Researcher: The target is Endoribonuclease L-PSP from Alphaproteobacteria, and the binder is a nanobody. Both chains are numbered sequentially.

Target sequence: MSPASKSKQVIGGANIEGLPISLAVKFGDLVFVSGTVAFDDEDRIVTGGIGAETLQTFRNIEKVLASAGCSLADILKVNVILSDSGDFDQFNAVYKTLFPKNPPARVTMAARLTIDARIEVDVVAGIGAGG

Starting nanobody, the first parent: QVQLQESGGGLEQPGGSLRLSCATSGVTSIIIALGWYRQAPGKQRELVATFIWQRGAKYADFVEGRFTISRDNAKNTVYLQMNGLRPEDTAVYYCHAIPPELETLEGENYWGQGTQVTVSS

Structure prediction before any mutation:
């Protein structure tokens, strides 16, 4: 018996003009979502500060997760980068509304982002992990 | 399935303006890339401007600030506003989209039929 090999499944893999990233990668039951910021449907960063950007960022992540059969409840790990550490408390207040129970593991750090945005988030989800 | 239909091409004088439109259908709330390429006779198809998911708009260097890409969600349309037209902008302009995929399928780029832009010399 040969063990069944698993391979990564690329979601939205596009090498568009030298940008070698995938929207997400699935491996077995795990889904890794690339860094996401608060672009709206007109490709503009939403206004309204860190609270608005946090909500929109997670809406965008939720759309990617849905394409892989997941929701926010399936998130296992969240990596958060804030462009200004002074936004932590307001970010966290909004974040709590998104994960009121059994929150995922999280890291939160501050750094200059490569896009003019207040927050960038990536996540790892497990298909079926939320229940 | 994504369907793309361009319009707005035509003949212009140098320095003139055109606005290209691309009606989109079958586009979900996520699309990896959506924008414009062009191809002049005897040349390879080349990027003009595109939105890239979560990265904003990217423009080719030759645009030099003359063209602007935008979207109107109410009309399911992406636009290319072309100002300061030059004879070297003469080409067929194609709307282009890359939808998300659960697994890699080579050749999942979608193209419109193209619209001719001609700038007199």
């Amino acid at each position: 018996m040969s063990p069944a090999s698993k391979s990564k499944q690329v979601i939205g893999g596009a090498n568009i003009e030298g940008l070698p990233i995938s929207l997400a990668v699935k491996f077995g039951d795990l889904v890794f979502v690339s860094g996401t910021v608060a672009f709206d449907d007109e490709d503009r960063i939403v206004t309204g500060g860190i609270g608005a950007e946090t909500l929109q960022t997670f809406r965008n992540i939720e759309k990617v997760l849905a394409s892989a059969g997941c929701s926010l409840a399936d998130i296992l790990k969240v990596n958060v980068i804030l462009s200004d550490s002074g936004d932590f408390d307001q970010f966290n207040a909004v974040y709590k509304t998104l994960f009121p129970k059994n929150p995922p593991a999280r890291v939160t750090m501050a750094a200059r982002l490569t896009i003019d945005a207040r927050i960038e988030v990536d996540v790892v989800a497990g298909i079926g992990a939320g229940g | 399935q994504v369907q793309l239909q361009e319009s707005g091409g035509g003949l212009e004088q140098p320095g003139g303006s055109l606005r290209l439109s691309c009606a989109t259908s079958g586009v979900t709330s996520i699309i990896i890339a959506l924008g414009w390429y062009r191809q002049a006779p005897g040349k390879q198809r080349e990027l003009v401007a595109t939105f890239i998911w979560q990265r904003g708009a990217k423009y080719a260097d030759f645009v030099e600030g003359r063209f602007t890409i935008s979207r109107d969600n109410a009309k399911n349309t992406v636009y290319l506003q072309m100002n300061g037209l030059r004879p070297e902008d003469t080409a067929v302009y194609y709307c282009h989209a890359i939808p998300p995929e659960l697994e890699t399928l080579e050749g999942e780029n979608y193209w419109g039929q193209g619209t001719q832009v001609t700038v007199s010399s």

All structures here are computed, and whether a mutation strengthens or weakens binding is likewise a computational prediction that no measurement has confirmed.

Step 1 pairs Phe51→His with Arg55→Lys, both in CDR2. What happens?

Modeller: The pair is predicted to diminish binding strongly, so the parent stays. In the parent, Arg55 packs against the target's Leu19 and Ile115 and forms a salt bridge with its Glu120. Lys55 is still positive, but its modelled contacts are Leu19 and Ile21, with no salt bridge. Losing that charge pair may be part of the cost. His51 stays against the target's Asp43, as Phe51 did, and adds a hydrogen bond, which evidently doesn't rescue the pair.

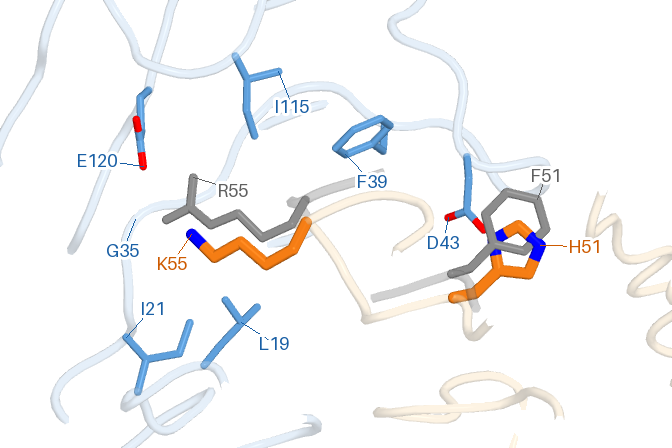
Phe51→His and Arg55→Lys near target residues Asp43, Leu19 and Glu120, with the old side chains in gray, the new ones in orange and the target's residues in blue. The close-ups each come from a single predicted structure, whose polar contacts are dashed; the text follows the consensus of the predictions, so the two can differ.

Researcher: Step 2 takes Ala33→Val in CDR1 and Glu101→Met in CDR3. Does added apolar bulk help?

Modeller: Not here: binding is predicted to diminish, and the parent is kept. Ala33 only grazes the target's Ile16, whereas Val33 rests on its Glu17. Glu101 skims Val10, Ile11 and Gly12 of the target; Met101 makes similarly slight contact with Val10 and Gly12. The binder's Leu105 even gains packing on Val10. Nothing in these contacts explains the loss.

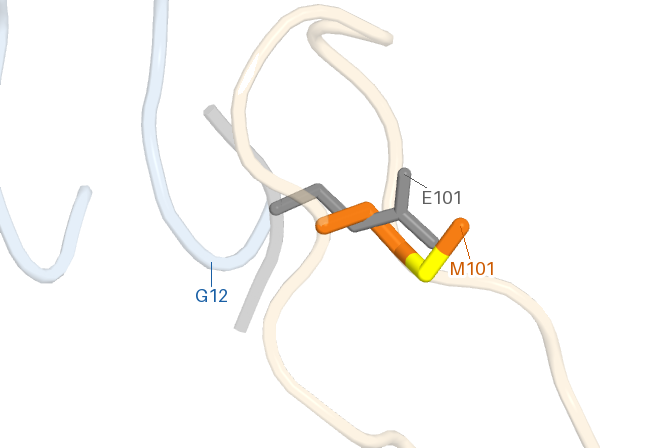
Glu101→Met near target residue Gly12.

Researcher: In step 3, two CDR2 residues change: Trp53→Asn and Lys58→Tyr.

Modeller: This too is predicted to diminish binding, leaving the parent in place. Trp53 covers the target's Leu23, Asn60 and Val64, while Asn53 merely brushes Leu23. A small polar side chain probably can't replace that broad aromatic surface. Lys58 packs on the target's Glu17 and its side chain hydrogen-bonds to that residue's backbone; Tyr58 keeps the packing but not the bond. Either change could contribute.

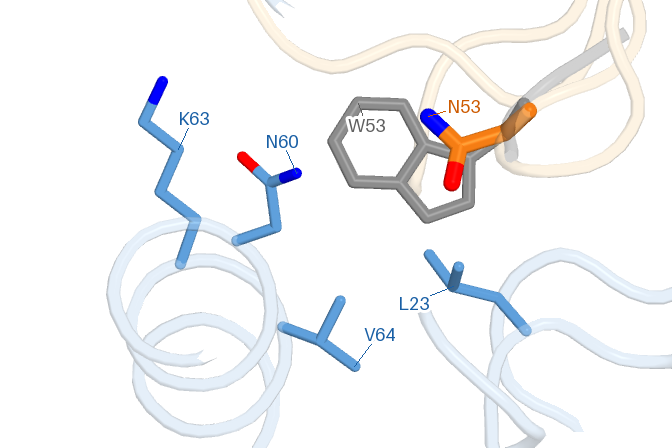
Trp53→Asn near target residues Leu23, Asn60, Lys63 and Val64.

Researcher: Step 4 combines Ile32→Val in CDR1 with Ile52→Asp in CDR2. One is conservative, the other introduces a charge.

Modeller: Together they are predicted to diminish binding greatly, and the parent survives again. It has Ile32 against the target's Gly12 and Ile52 against its Ile16 and Leu19. With the mutations, the model no longer places the nanobody reliably, so no new contacts can be read. A negative charge facing apolar Ile16 and Leu19 is a plausible problem, though the step doesn't separate Asp52 from Val32.

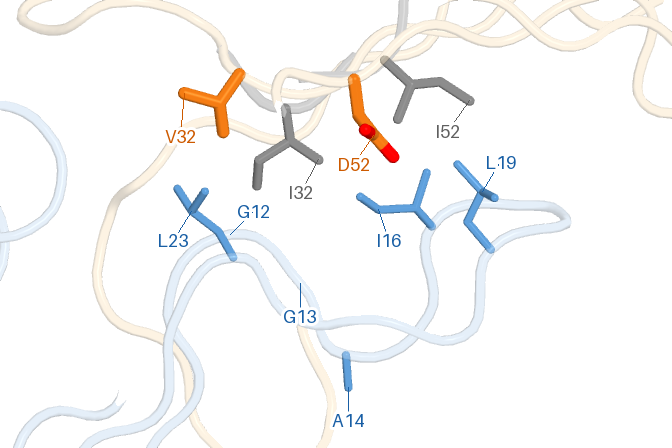
Ile32→Val and Ile52→Asp near target residues Gly12, Ile16, Leu19 and Leu23.

Researcher: For step 5, Gln54→Met in CDR2 comes with Leu102→Asn in CDR3. One position loses polarity and the other gains it.

Modeller: That exchange is predicted to boost binding, and both mutations enter the new parent. Gln54 packs on the target's Thr36 and Val37, with a side-chain hydrogen bond to the Val37 backbone. Met54 gives up that bond but reaches Phe39 and Asn60 as well. Leu102 leaves its packing on the target's Ser67, and Asn102 forms a backbone-to-backbone hydrogen bond with Gly13. The wider apolar contact of Met54 may help, but the two effects are not isolated.

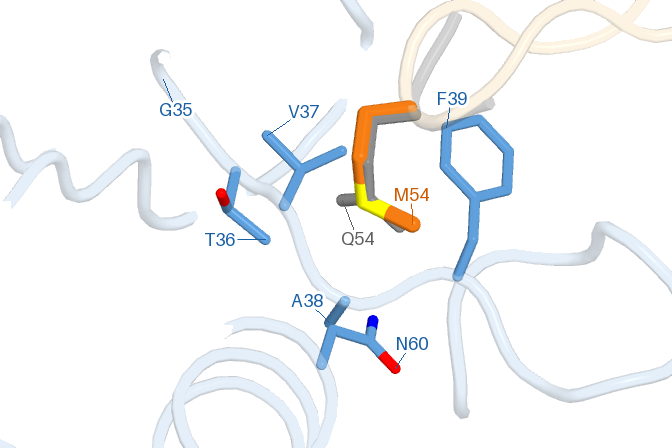
Gln54→Met near target residues Thr36, Val37, Phe39 and Asn60.

Researcher: Step 6 puts glutamine back with Met54→Gln, and adds Ile98→Glu in CDR3. Asn102 stays.

Modeller: Binding is predicted to diminish, so Met54 and Ile98 remain in the parent. Gln54 recovers its hydrogen bond to the target's Val37 backbone but loses Phe39 and Asn60. Glu98 sits against the target's Ile16, which Ile98 only grazes. A charged side chain on an apolar neighbor is a poor match, which may matter here. Elsewhere, the binder's Glu101 gains a backbone-to-backbone hydrogen bond with Gly12, while Ile32 loses Leu23.

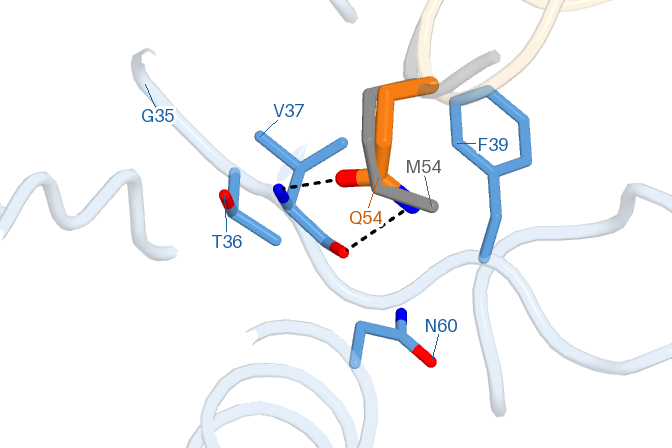
Met54→Gln near target residues Thr36, Val37, Phe39 and Asn60.

Researcher: Step 7 stays within CDR3, with Glu101→Asp and Asn109→His. Do these residues touch the target at all?

Modeller: The mutations are predicted to boost binding, and both are carried forward, yet neither position holds a steady target contact before or after. Any benefit must therefore be indirect. In the new model, the binder's Ile32 packs on the target's Ile21, and Gly107 forms a backbone-to-backbone hydrogen bond with Gly13. Those shifts accompany the gain, but they don't show how Asp101 or His109 would produce it.

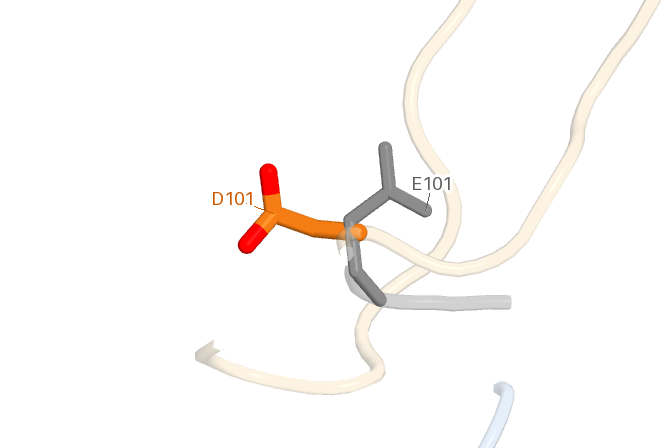
Glu101→Asp, with no target residue close enough to be drawn.

Researcher: In step 8, methionine goes into CDR3 twice: Ile98→Met and Gly107→Met.

Modeller: A large drop in binding is predicted, and the parent is unchanged. Its Ile98 packs on the target's Ile16, while Met98 just skims Ile16 and Glu17. Met107 packs on Gly13 but loses the backbone hydrogen bond that Gly107 makes there. Several neighbors shift too: Ile32 trades the target's Ile21 for Ile16, Ala33 and Thr50 gain Glu17, Leu47 loses Glu17, and Ile52 loses Ile16. Losing the Gly107 bond and the Ile98 packing may both count.

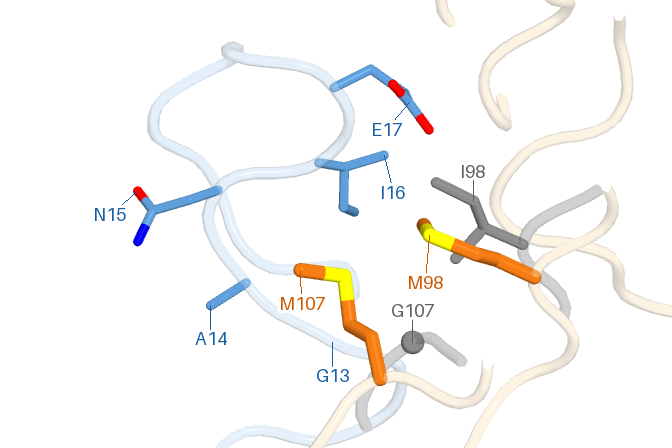
Ile98→Met and Gly107→Met near target residues Gly13, Ile16 and Glu17.

Researcher: Step 9 returns to CDR2 with Phe51→Thr and Trp53→Asp.

Modeller: These are predicted to diminish binding sharply; neither is kept. In the parent, Phe51 lies on the target's Asp43, and Trp53 packs on Leu23 and Val64. The mutant has no reliably modelled position on the target, so its contacts can't be compared. Replacing a large aromatic with a small charged residue beside Leu23 and Val64 is a likely weakness, in line with the Asn53 result, but Thr51 may share the blame.

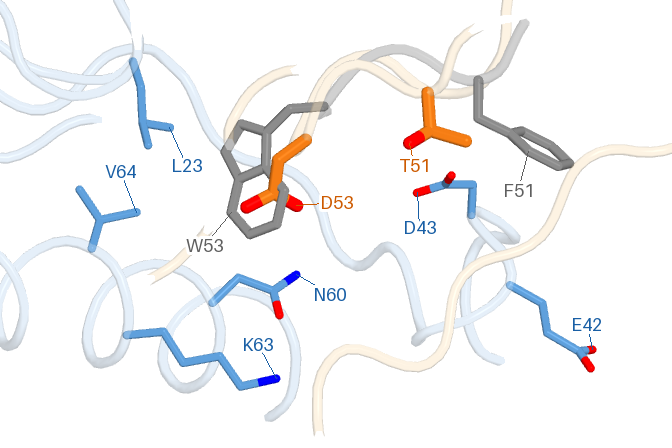
Phe51→Thr and Trp53→Asp near target residues Asp43, Leu23, Asn60 and Val64.

Researcher: Step 10 replaces two neighboring CDR3 prolines: Pro99→Ile and Pro100→Leu.

Modeller: Binding is predicted to get a boost, and both residues join the parent. Neither proline has a steady target contact. Leu100 now packs on the target's Ile11, an apolar pairing that plausibly helps, whereas Ile99 still touches nothing steadily. The binder's Ile30 gains Leu23, Ile32 moves from Ile21 to Ile16, and Ala33 gains Glu17, while Leu47 loses Glu17 and Ile52 loses Ile16. Most of those shifts also appear in step 8, which fares badly, so they are weak evidence for the gain.

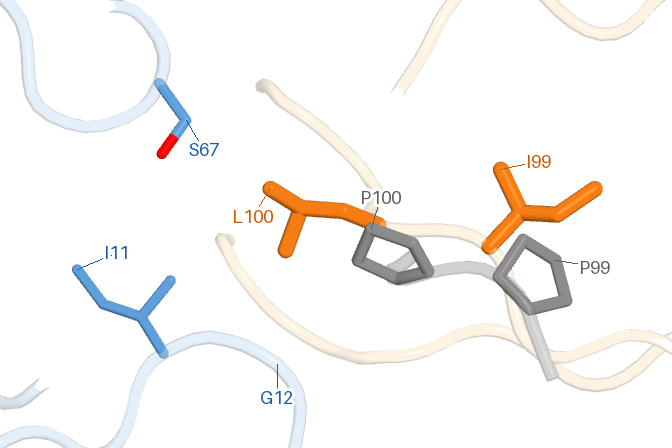
Pro99→Ile and Pro100→Leu near target residues Ile11, Gly12 and Ser67.

Researcher: Step 11 tests the new leucine with Leu100→Gln, alongside Phe51→Met.

Modeller: The combination is predicted to diminish binding by a wide margin, so Leu100 and Phe51 stay. Gln100 exchanges the apolar packing on the target's Ile11 for a hydrogen bond to Ser67. That polar contact may not repay the loss. Met51 still packs on the target's Asp43, so its contact offers no clear explanation.

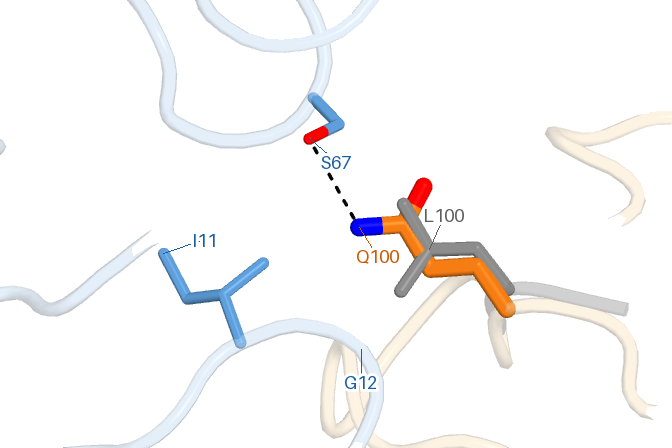
Leu100→Gln near target residues Ile11, Gly12 and Ser67.

Researcher: Step 12 tries a larger aromatic, Phe51→Trp, together with Gly107→Ala in CDR3.

Modeller: Binding is predicted to diminish, and the parent holds. Trp51 packs on the target's Asp43 as Phe51 does, and hydrogen-bonds to it as well. Ala107 packs on Gly12, where Gly107 only grazes Gly12 and Gly13. On paper both contacts look fuller, so they don't account for the loss.

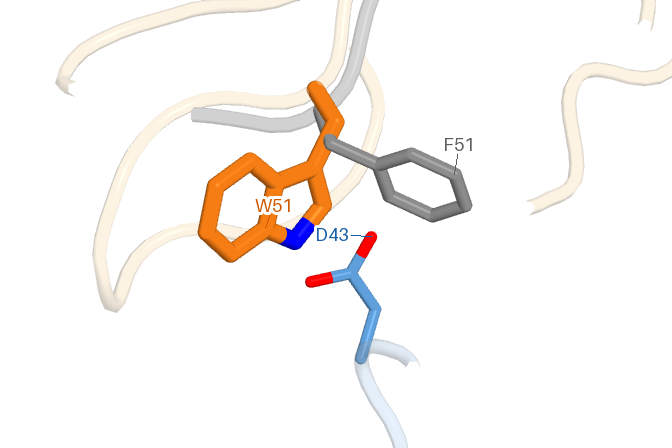
Phe51→Trp near target residue Asp43.

Researcher: Step 13 has Phe51→Gln and Arg55→Trp, both in CDR2.

Modeller: The prediction is diminished binding, with no change of parent. There, Arg55 packs on the target's Leu19 and Ile115, pairs with Glu120, and hydrogen-bonds through its side chain to the Gly35 backbone. Trp55 retains only Leu19. Being uncharged, it cannot replace the salt bridge, a probable cost. Gln51 still packs on Asp43. The binder's Gly107 gains a backbone-to-backbone hydrogen bond with Gly12, but framework Arg71 loses its contacts with Asp41 and Glu42.

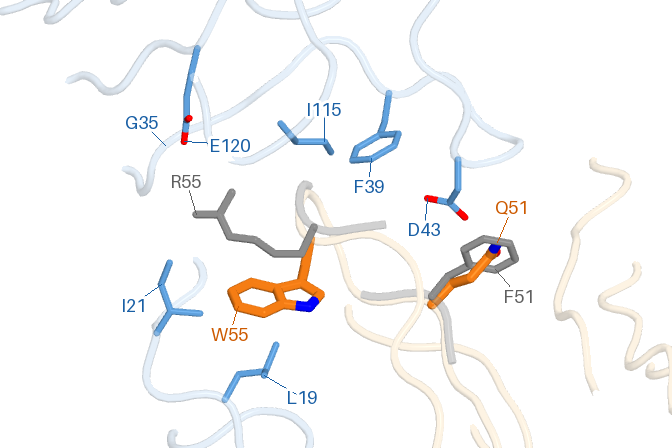
Phe51→Gln and Arg55→Trp near target residues Asp43, Leu19, Gly35, Ile115 and Glu120.

Researcher: Step 14 removes the side chain altogether with Arg55→Gly, and adds Leu100→Pro.

Modeller: A severe loss of binding is predicted, and both parent residues remain. The nanobody is no longer placed reliably, so there are no dependable new contacts. Gly55 cannot supply the charge that pairs with the target's Glu120, and Pro100 undoes the mutation that brought packing on Ile11. Either may contribute; the step can't apportion the damage.

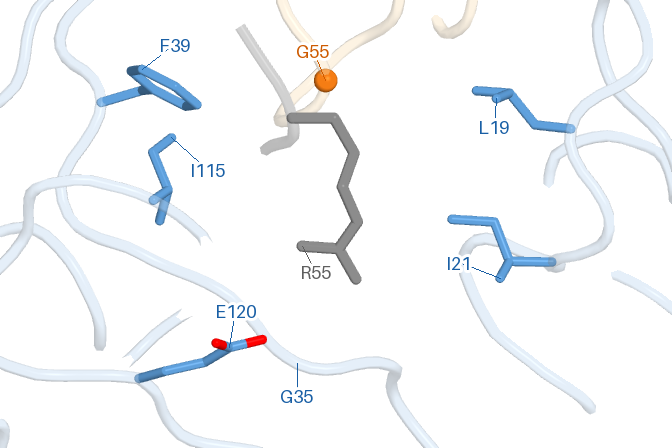
Arg55→Gly near target residues Leu19, Gly35, Ile115 and Glu120.

Researcher: Step 15 brings Ile32→Phe in CDR1 and Phe51→Arg in CDR2. Arginine would face the target's Asp43.

Modeller: Even so, the pair is predicted to diminish binding heavily, and it is not adopted. Arg51 does form a salt bridge with Asp43, plus a side-chain hydrogen bond to its backbone. Phe32 keeps the target's Gly12 and Leu23 but loses Ile16. Ala33 also loses Glu17, and Arg71 loses Asp41 and Glu42. Those losses may outweigh the new charge pair.

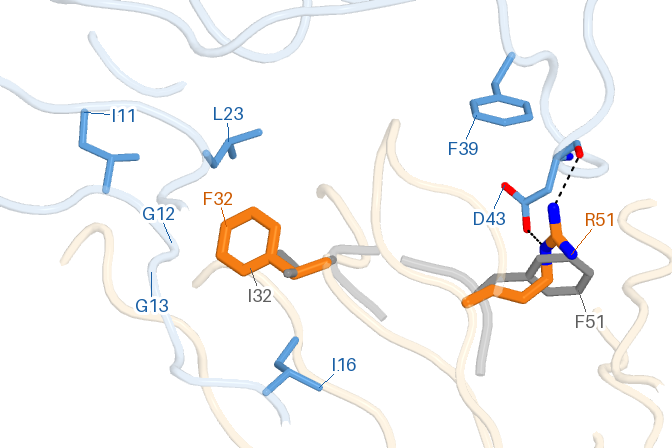
Ile32→Phe and Phe51→Arg near target residues Gly12, Ile16, Leu23 and Asp43.

Researcher: Step 16 reverses both step 5 changes, with Met54→Gln and Asn102→Leu, but keeps the later mutations.

Modeller: Binding is predicted to stay about the same, so the parent is retained. Met54 packs on the target's Thr36, Val37, Phe39 and Asn60. Gln54 keeps most of that packing and hydrogen-bonds to Asn60 and the Val37 backbone. Leu102 packs on Ser67, which Asn102 only grazes. Polar bonds and apolar contact may roughly balance here, so the step 5 advantage seems to depend on the rest of the design.

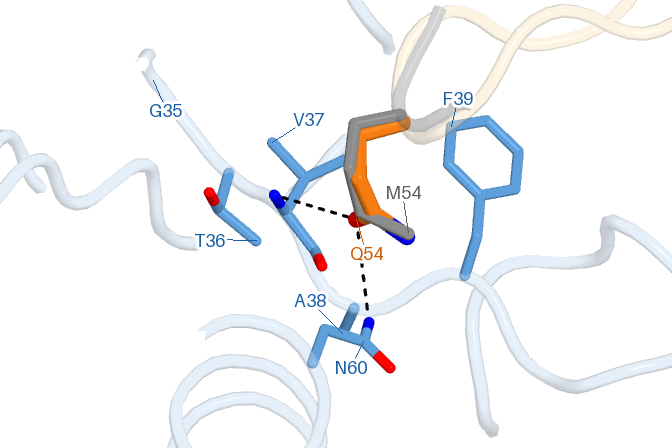
Met54→Gln near target residues Thr36, Val37, Phe39 and Asn60.

Researcher: Step 17 uses Phe51→Asn and the subtle Leu100→Ile.

Modeller: Binding is predicted to diminish, and the parent stands. Asn51 still packs on the target's Asp43. Ile100 packs on Gly12 and Leu23 instead of Ile11, and Trp53 loses its contact with Lys63. Although Ile is as apolar as Leu, its different shape may not suit the Ile11 contact; Asn51 could also contribute.

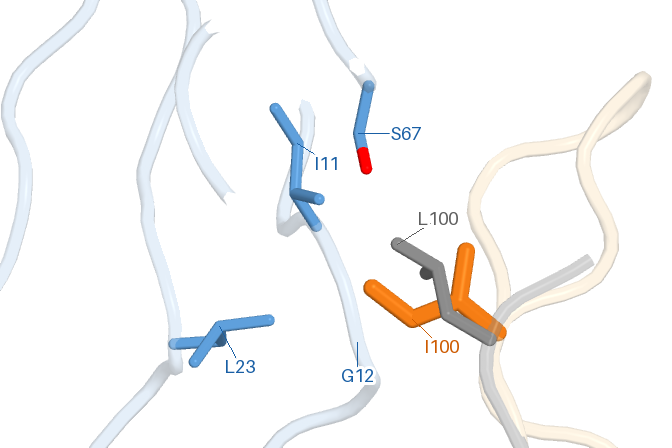
Leu100→Ile near target residues Ile11, Gly12, Leu23 and Ser67.

Researcher: Which design is the overall best?

Modeller: It is the parent from step 10, predicted to bind far better than the start. It carries Gln54→Met, Pro99→Ile, Pro100→Leu, Glu101→Asp, Leu102→Asn and Asn109→His.

Final nanobody: QVQLQESGGGLEQPGGSLRLSCATSGVTSIIIALGWYRQAPGKQRELVATFIWMRGAKYADFVEGRFTISRDNAKNTVYLQMNGLRPEDTAVYYCHAIILDNETLEGEHYWGQGTQVTVSS

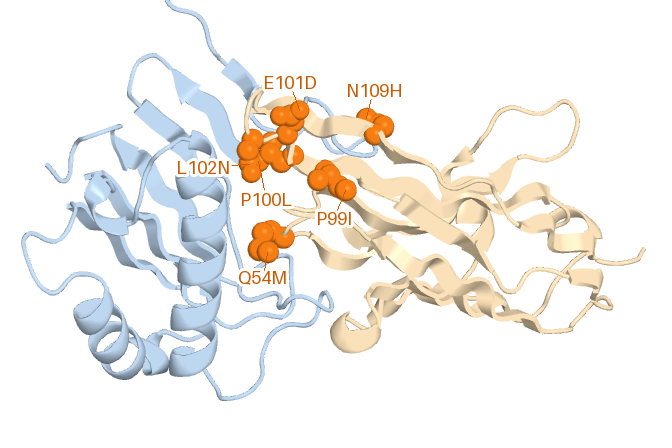
The whole final complex, with the target in pale blue, the binder in pale orange and the side chains that differ from the start as orange spheres.

Researcher: What does this target want from a binder?

Modeller: The predictions favor apolar side chains over the target's apolar patch, with positive charge where its acids lie. Every step changes two residues, so these lessons concern patterns, not isolated effects.

At position 53, keep the broad aromatic Trp over Leu23, Asn60 and Val64; Asn and Asp both accompany losses. At 100, Leu against Ile11 looks best, with Gln, Pro and Ile all in weaker designs. Keep Ile at 32, 52 and 98, near Gly12, Ile16, Leu19 and Leu23, and be wary of placing acids at 52 or 98.

At 55, Arg is favored for its salt bridge with Glu120 and its contacts with Leu19 and Ile115. Lys, Trp and Gly all appear in losing pairs, so positive charge alone may not suffice. Lys58 and framework Arg71 also engage the acidic side, at Glu17 and at Asp41, Glu42 and Asp43.

Phe51 is the safest choice beside Asp43, though its contacts don't say why: seven replacements, polar, apolar and charged, all sit in weaker designs. Gly107 is also best left alone. Position 54 is more tolerant, as Met and Gln can both serve. Finally, don't judge a mutation by one new hydrogen bond or salt bridge; several weaker designs gain one while losing contacts elsewhere.